The target is a NUDIX domain-containing protein from Eubacteriales.

Target sequence: MMKHDCCFNKENNRFRYRTGAILIHDGKMLFVRSKFGGYYYMLGGGVHMGETSAACIEREFLEETGIEARAERLAVVCENFFLGVGGVIDGMDCHTLEFYYTMSLCGDVSRCRQFTDDGEELVWLPVEDIPDSDVKPAFIREIIHRILHDKETIHVIEERDRRSED

Starting minibinder sequence: EKLKSEVLPVEVKIQLPDGDVLTLRGQMRPDPKNPGVYMVELETDDGTVTMYPRPPDPDKPFKFDNSDDDDDDVTIKVTPLQ

Computed backbone of the complex, before any changes:
């Protein structure tokens, strides 16, 4: 309430601006294991009005893990389009701009929390396992090695709600 | 008929912040501890997960309350199975 997400609605369209963290330590990438089981998702969150996406992911990372990390490189820019399901977004045309940063820890990894505030487990997955793991967003599976070896920002477009019309 | 809790089988769609939708099966029932409040029990690979969504609106899909929170948590849509 005191801070506002970079989010707005116009008619049936909803825009959001989000970040995510690609933090590799000792050959493993940090994820959150969903309490609904079966998948892992990246730490991240909505960008607030007046903050950079780099500041946002550093803030979100500290809030969730209890340890500081620095945003290093903007590795992925994703234009993400999907049909909203449930809640206040049900039936809306969602359009999310997503920035993903590689991160470096500013402290001892042993001080990282084991669970988020919502009680979901923080998990370190070996990078070599990511292509075969149910991670979200799914495009990370396909480009994680490219993210690690190339220094260019990768542009991704995701359209999830494509109807298959006969 | 005595006072029996009704258990309604449901499909639950959980939309992740990245837009992916996970579809689960579960049961919706009144919360025995809070009259007028419903809970949803989901069967997952790791066992049963219980959620306490807001009371249902009879004219809308059941939803998880995230209207007052700006975080990117999941959204939930509950549909009775028929």
């Amino acid at each position: 309430m005191m801070k506002h997400d970079c989010c707005f609605n116009k008619e049936n369209n909803r825009f959001r601006y989000r970040t995510g963290a690609i933090l590799i330590h000792d050959g493993k990438m940090l994820f959150v294991r969903s309490k609904f089981g079966g998948y892992y998702y990246m730490l991240g969150g909505g960008v607030h009005m007046g903050e950079t996406s780099a500041a946002c992911i550093e803030r979100e990372f500290l809030e969730e893990t209890g340890i500081e990390a620095r945003a290093e490189r903007l590795a992925v820019v994703c234009e993400n389009f999907f049909l909203g399901v449930g809640g206040v977004i049900d039936g809306m045309d969602c359009h999310t701009l997503e920035f993903y940063y590689t991160m470096s820890l500013c402290g001892d990894v042993s001080r990282c929390r084991q669970f988020t505030d919502d009680g979901e487990e923080l998990v370190w997955l070996p990078v070599e396992d990511i292509p075969d793991s149910d991670v979200k967003p799914a495009f990370i599976r396909e480009i994680i090695h490219r993210i690690l070896h190339d220094k260019e920002t990768i542009h991704v477009i995701e359209e999830r709600d494509r109807r298959s019309e006969d | 008929e005595k006072l029996k809790s009704e258990v309604l089988p449901v499909e639950v769609k959980i939309q992740l912040p990245d837009g992916d939708v996970l579809t689960l099966r579960g049961q919706m029932r009144p919360d025995p501890k809070n009259p007028g409040v419903y809970m949803v029990e989901l069967e997952t690979d790791d066992g049963t997960v219980t959620m306490y969504p807001r009371p249902p609106d009879p004219d809308k899909p059941f939803k998880f309350d995230n209207s007052d929170d700006d975080d990117d948590d999941v959204t939930i849509k509950v549909t009775p199975l028929q």

All structures and binding outcomes here are computational predictions, and none was measured.

The first variant combined D18Q and K63L. The binder's loop residue D18 had touched target P137, formed a salt bridge with target R160 and made backbone hydrogen bonds to target N80 and R160. K63, in strand 5, had no steady contact. Predicted affinity increased, and this became the parent sequence. Q18 kept the backbone bonds without the salt bridge, while L63 settled against target G86, G87 and D90. Leucine may suit the exposed backbone of that glycine-rich loop, though neither swap was tested alone.

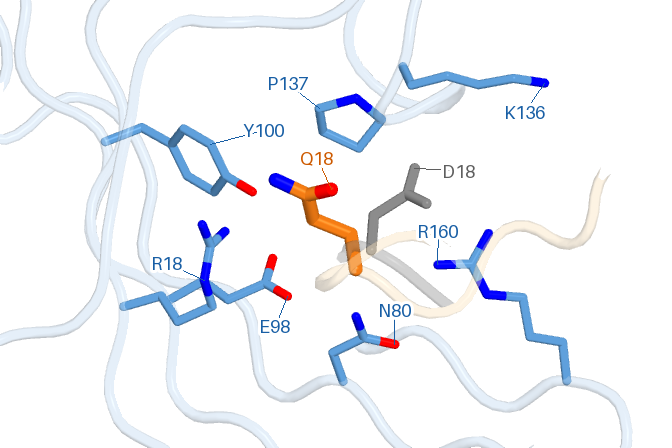
D18Q near target N80, P137 and R160, with the old side chain gray, the new one orange and target residues blue. Only one of the repeated predictions is pictured each time, with dashes for its possible hydrogen bonds; the discussion ignores those that don't recur across predictions.

G19V, D20R and L22Y in strand 2 came with I76T in strand 6. G19 had grazed target F82 and R160, D20 had paired with target R160, L22 had rested on target Y39, and I76 had shared a backbone hydrogen bond with target G87. Predicted binding was far weaker. No reliable pose emerged, so new contacts could not be read. An arginine facing target K136 and R160 would plausibly be repelled, but any of the swaps could have contributed.

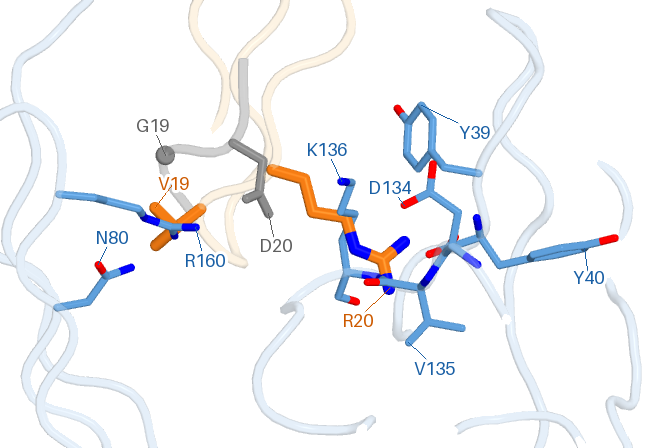
D20R and G19V, laid onto the parent's pose near target Y39, K136 and R160.

D73E changed a loop residue with no steady contact, and K77Q replaced a strand 6 lysine that lay against target V85 and formed a salt bridge with target D90. Predicted affinity fell. E73 still found no partner, and Q77 kept the V85 contact but offered D90 only a hydrogen bond. Losing the charge pair was the likeliest cause.

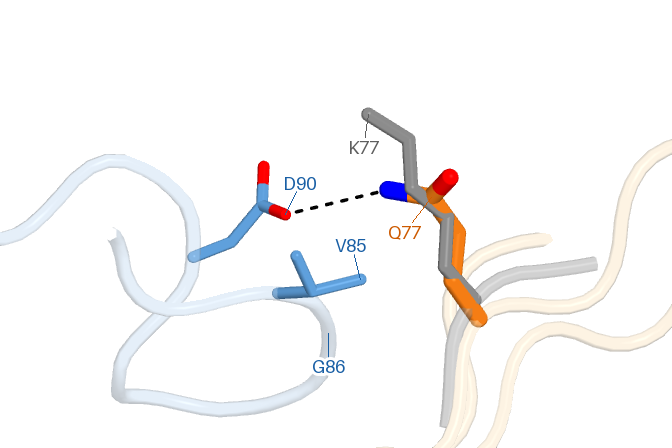
K77Q beside target V85, G86 and D90.

The next variant carried G19M and L24A, both in strand 2. G19 had only brushed the target, whereas L24 had leaned on target F36. The modelled interface deteriorated sharply. M19 reached target Y39 and K136, but A24 lost F36 and the binder's Q18 lost its backbone bond to target N80. A side chain at position 19 may disturb the neighboring loop, which would also fit the G19V result.

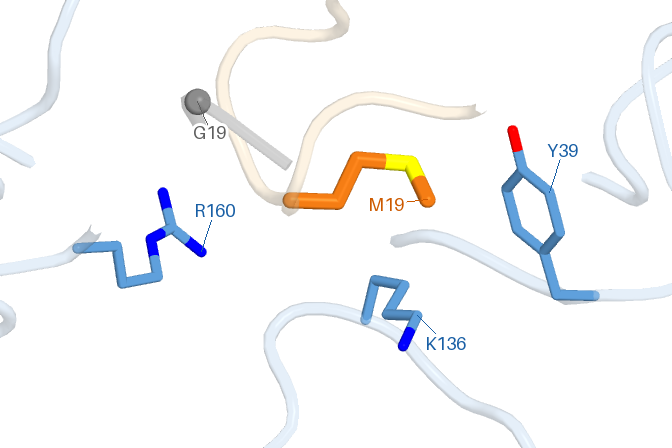
G19M near target Y39, K136 and R160, with the old binder laid onto the new pose.

F64L in strand 5 was tried with the loop swaps D70P, D73N and V74I. Of the old residues, only F64 had a steady contact, a backbone hydrogen bond to target G87. Predicted affinity rose, making this the parent sequence. L64 kept that bond, P70 skimmed target D5, and N73 had no steady partner. I74 reached target F36, as did the binder's L22 and V49. Fuller nonpolar cover of this aromatic ring may explain the gain.

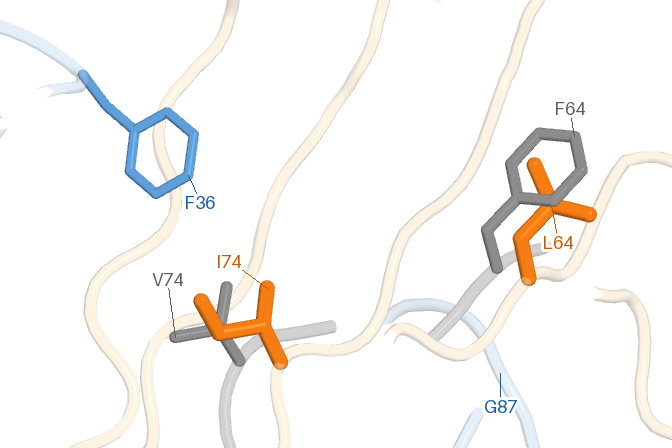
F64L and V74I with target F36 and G87.

L16V, Q18F, D71E and I76T followed. In the binder, L16 of strand 1 had touched target Y39, and loop residue D71 had sat near the like-charged target D5. Q18 had bonded through its backbone to target N80 and R160, and I76 to target G87. These swaps were expected to reduce affinity greatly. Those contacts persisted, F18 added target M42, Y100 and P137, and E71 gained a backbone bond to target R16. However, the binder's P17 and D72 both lost target R18, a change that only partly explained so large a drop.

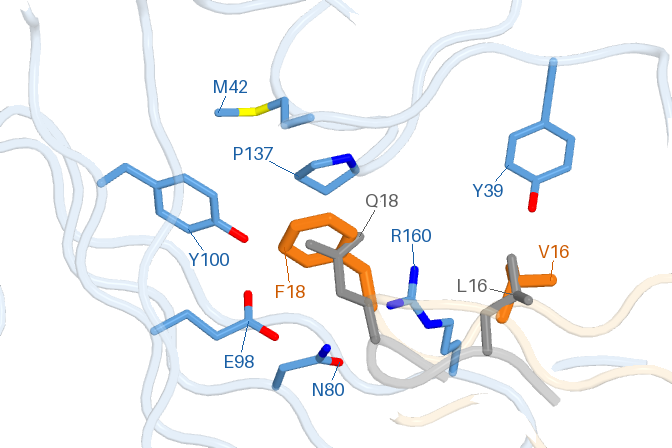
Q18F and L16V among target Y39, M42, Y100 and P137.

Another variant joined L22F, L63I, D65E and I74K. L22 had contacted target F36 and Y39, L63 target G86, G87 and D90, and I74 target F36. D65, in strand 5, had hydrogen-bonded to the backbone of target V88. Predicted affinity decreased. I63 kept the same partners, and K74 added a hydrogen bond to target Y41 and a salt bridge with target E120. But F22 traded F36 for target K136, and the longer E65 lost the V88 bond, losses that may have outweighed the additions.

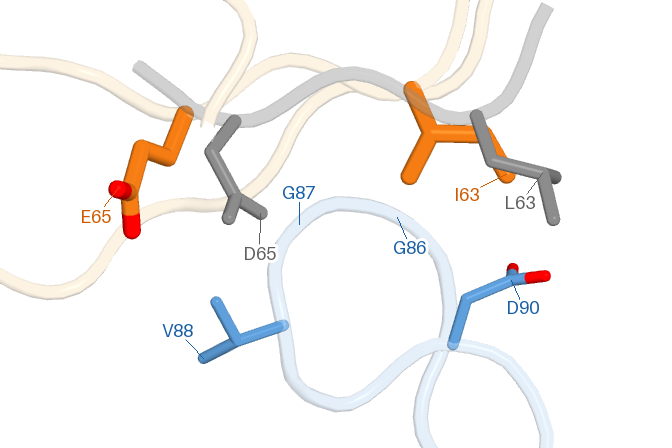
L63I and D65E along target G86, G87, V88 and D90.

E1F, L24R and D45P came next. E1 had no steady contact, L24 had lain against target F36, and loop residue D45 had grazed target G38. Predicted binding was stronger, and the variant became the parent sequence. F1 made no steady contact either, but R24 hydrogen-bonded to the backbone of target F36 and G37, and P45 rested on G37. Arginine can donate hydrogen bonds to exposed carbonyls, which the earlier alanine could not, although its share of the gain was not isolated.

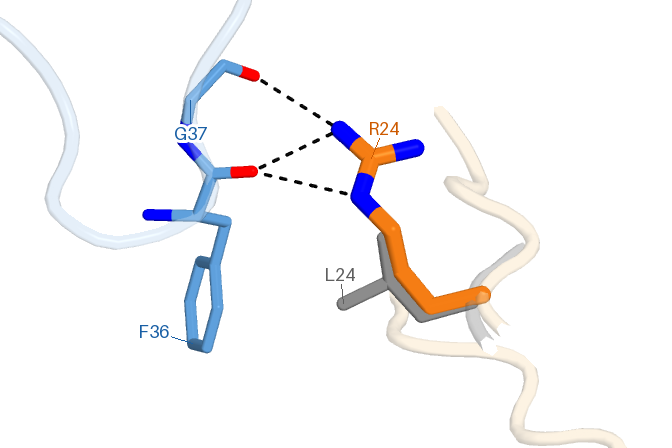
L24R beside target F36 and G37.

L16A, L64R, N73V and T75S were then combined. In this parent, L16 touched target F36, Y39 and K136, L64 bonded to target G87, and N73 contacted target R16 and R18. T75, in strand 6, hydrogen-bonded to the backbone of target V85 and lay against target G86, G87 and I89. Predicted affinity fell steeply. The pose shifted, A16 scarcely reached Y39, R64 and V73 had no steady partners, and S75 lost the V85 bond. Weakening several anchors at once probably cost the binder its fit.

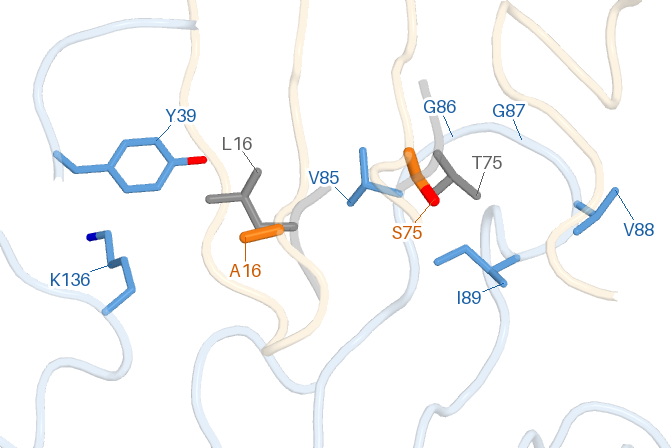
T75S and L16A with target Y39, V85, G86, G87 and I89.

The following variant made the swaps Q15Y, Q18H, P56L and I74L. Q15, in strand 1, had lain across target F82, G84 and V85 while hydrogen-bonding to the backbone of target L83 and V85. Q18 had made its usual backbone bonds, loop residue P56 had touched target G87 and V88, and I74 now only brushed target F36. Predicted binding was much weaker. H18 kept the backbone bonds and L74 met F36, but the binder shifted, L56 made only glancing contact and Y15 retained just V85. Tyrosine probably could not reproduce the bonds of glutamine's amide.

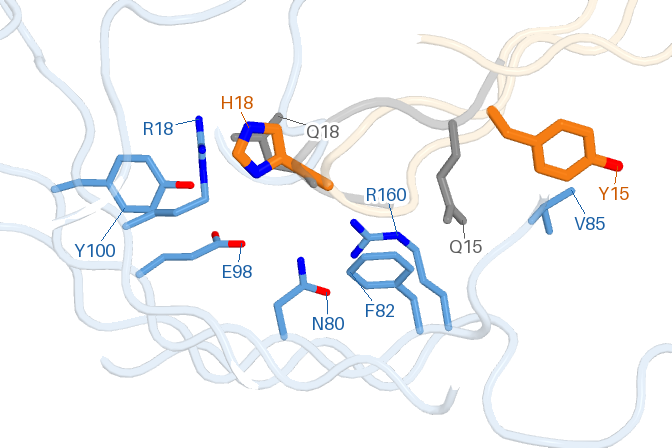
Q18H and Q15Y near target N80, F82, V85 and R160.

Q15F was paired with L64M, changing the glutamine bonded to target L83 and V85 and the leucine bonded to target G87. Predicted affinity decreased greatly. The pose moved, F15 touched only V85, and M64 exchanged its G87 bond for contact with target F36. As with Q15Y, the binder's I14 and L16 came off F36, suggesting that Q15 helped hold strand 1 in place.

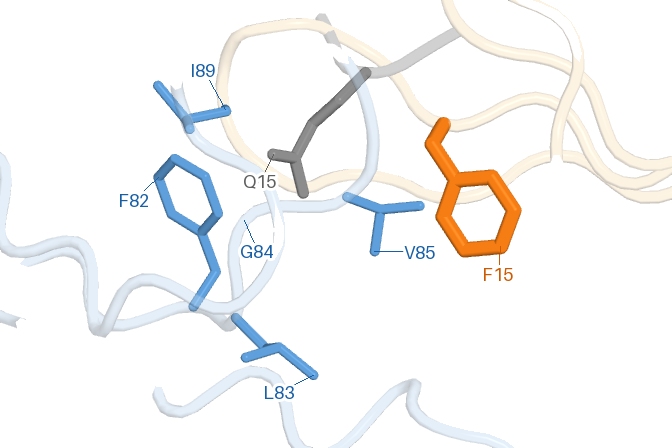
Q15F beside target F82, L83, G84 and V85.

Q18F and L64F altered residues that had bonded through their backbones, Q18 to target N80 and R160 and L64 to target G87. The modelled interface deteriorated. Those bonds survived, and F18 added contacts with target Y100, K136 and P137. Meanwhile, the binder's L16 and L22 lost target F36, and P56 lost G87. The larger rings may have gained local contact at the expense of the wider fit.

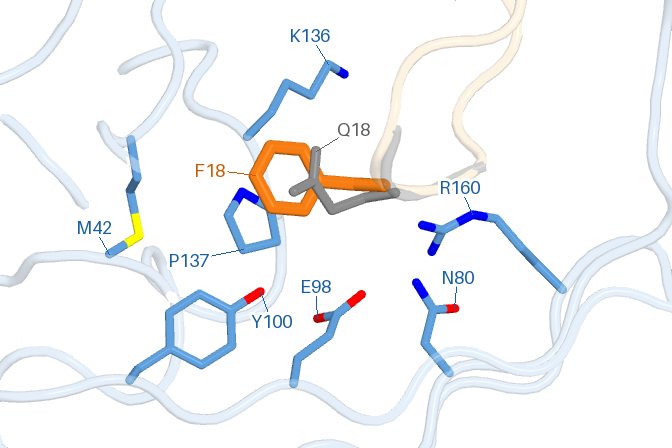
Q18F among target N80, Y100, K136, P137 and R160.

Q15A, L16I, D71T and I76Q were tested together. Q15 had gripped target residues F82 to V85, L16 had touched target F36, Y39 and K136, D71 had lain against target D5, and I76 had bonded to target G87. The variant was expected to reduce affinity substantially. T71 removed the like-charge pairing and gained a backbone bond to target R16. However, A15 hardly reached V85, I16 lost F36, and Q76 lost the G87 bond. Since small and large replacements at position 15 both accompanied steep declines, the amide itself probably mattered.

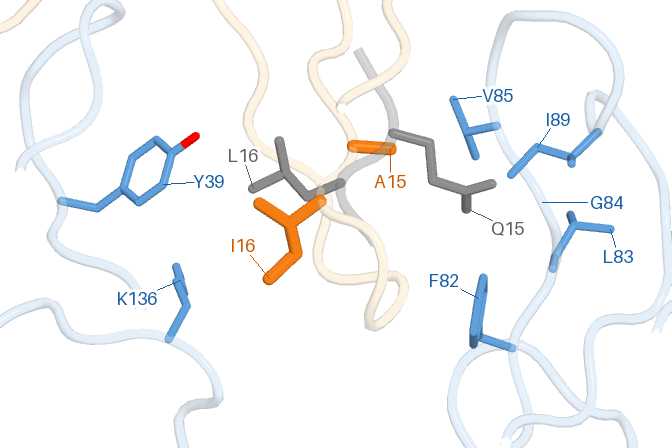
Q15A and L16I with target Y39, F82, V85 and K136.

D20A, L22Y and T44S made up another variant. D20 had formed salt bridges with target K136 and R160, L22 had touched target F36 and Y39, and loop residue T44 had also met F36. Predicted affinity fell a long way. Y22 hydrogen-bonded to target D134 and K136, but A20 could form no salt bridge, and Y22, S44 and the binder's L16 and L42 all lost F36. The new polar bonds apparently could not make up for the missing charge and the uncovered ring.

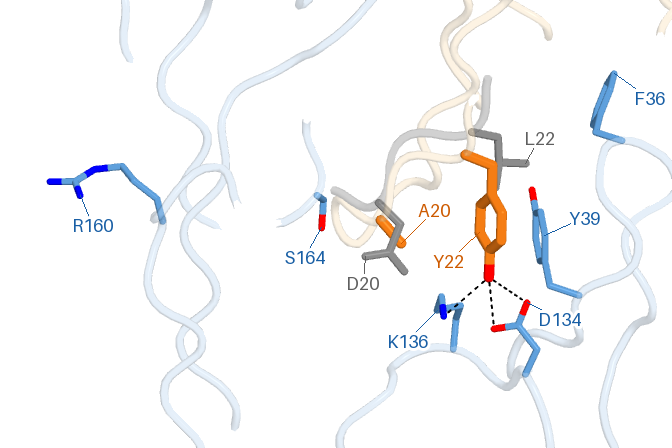
L22Y and D20A near target F36, D134, K136 and R160.

I14A, L64I, P70T and K77Y were introduced together. I14, in strand 1, had touched target F36, L64 had bonded to target G87, P70 had grazed target R16, and K77 had met target V85 and paired with target D90. Predicted binding was far weaker. A14 still reached F36 and T70 made only fleeting contacts, while I64 lost its bond and Y77 touched only target G86. As with K77Q, the missing salt bridge was a plausible contributor.

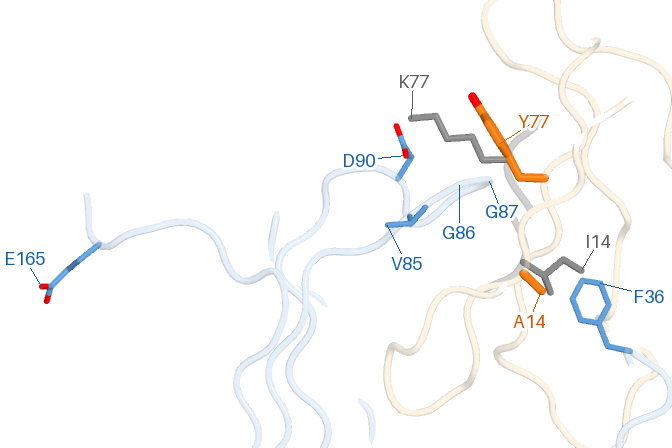
K77Y and I14A with target F36, V85, G86 and D90.

The best design overall carried E1F, D18Q, L24R, D45P, K63L, F64L, D70P, D73N and V74I. Its interface was modelled with confidence, and its predicted binding was far stronger than that of the starting design.

Final sequence: FKLKSEVLPVEVKIQLPQGDVLTRRGQMRPDPKNPGVYMVELETPDGTVTMYPRPPDPDKPFLLDNSDDPDDNITIKVTPLQ

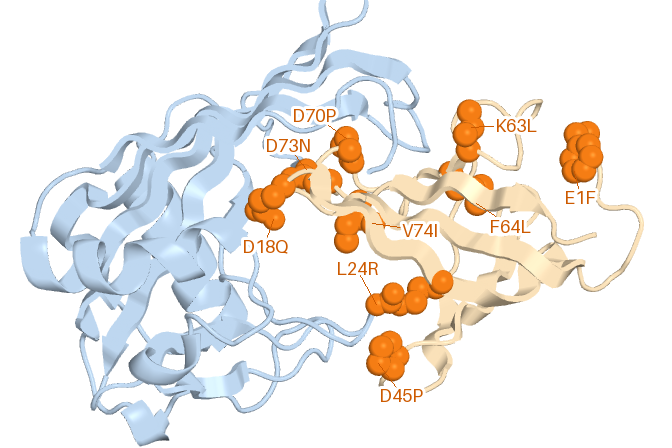
The final complex, with the target pale blue, the binder pale orange and side chains that differ from the start as orange spheres.

The predictions favor a binder that holds both the target's F36 region and its stretch from F82 to D90, though combined swaps leave individual contributions uncertain. Around target F36 and Y39, they favor aliphatic side chains at binder positions 14, 16, 22, 42 and 51, supported by T44, with R24 bonding to the target backbone and P45 resting on target G37. Along the other stretch, they favor hydrogen-bonding side chains of the right length at binder Q15, D65 and T75, leucine at 63, and backbone bonds from L64 and I76 to target G87. The preferred charges are an acid at binder position 20, facing target K136 and R160, and a lysine at 77, facing target D90.

The same predictions argue against replacing binder Q15, adding a side chain at G19, shortening or β-branching L16, putting aromatic rings at 18 or 22, and removing the charges at 20 or 77. New contacts gained while loosening the hold on target F36 or the glycine-rich loop generally came with weaker predicted binding.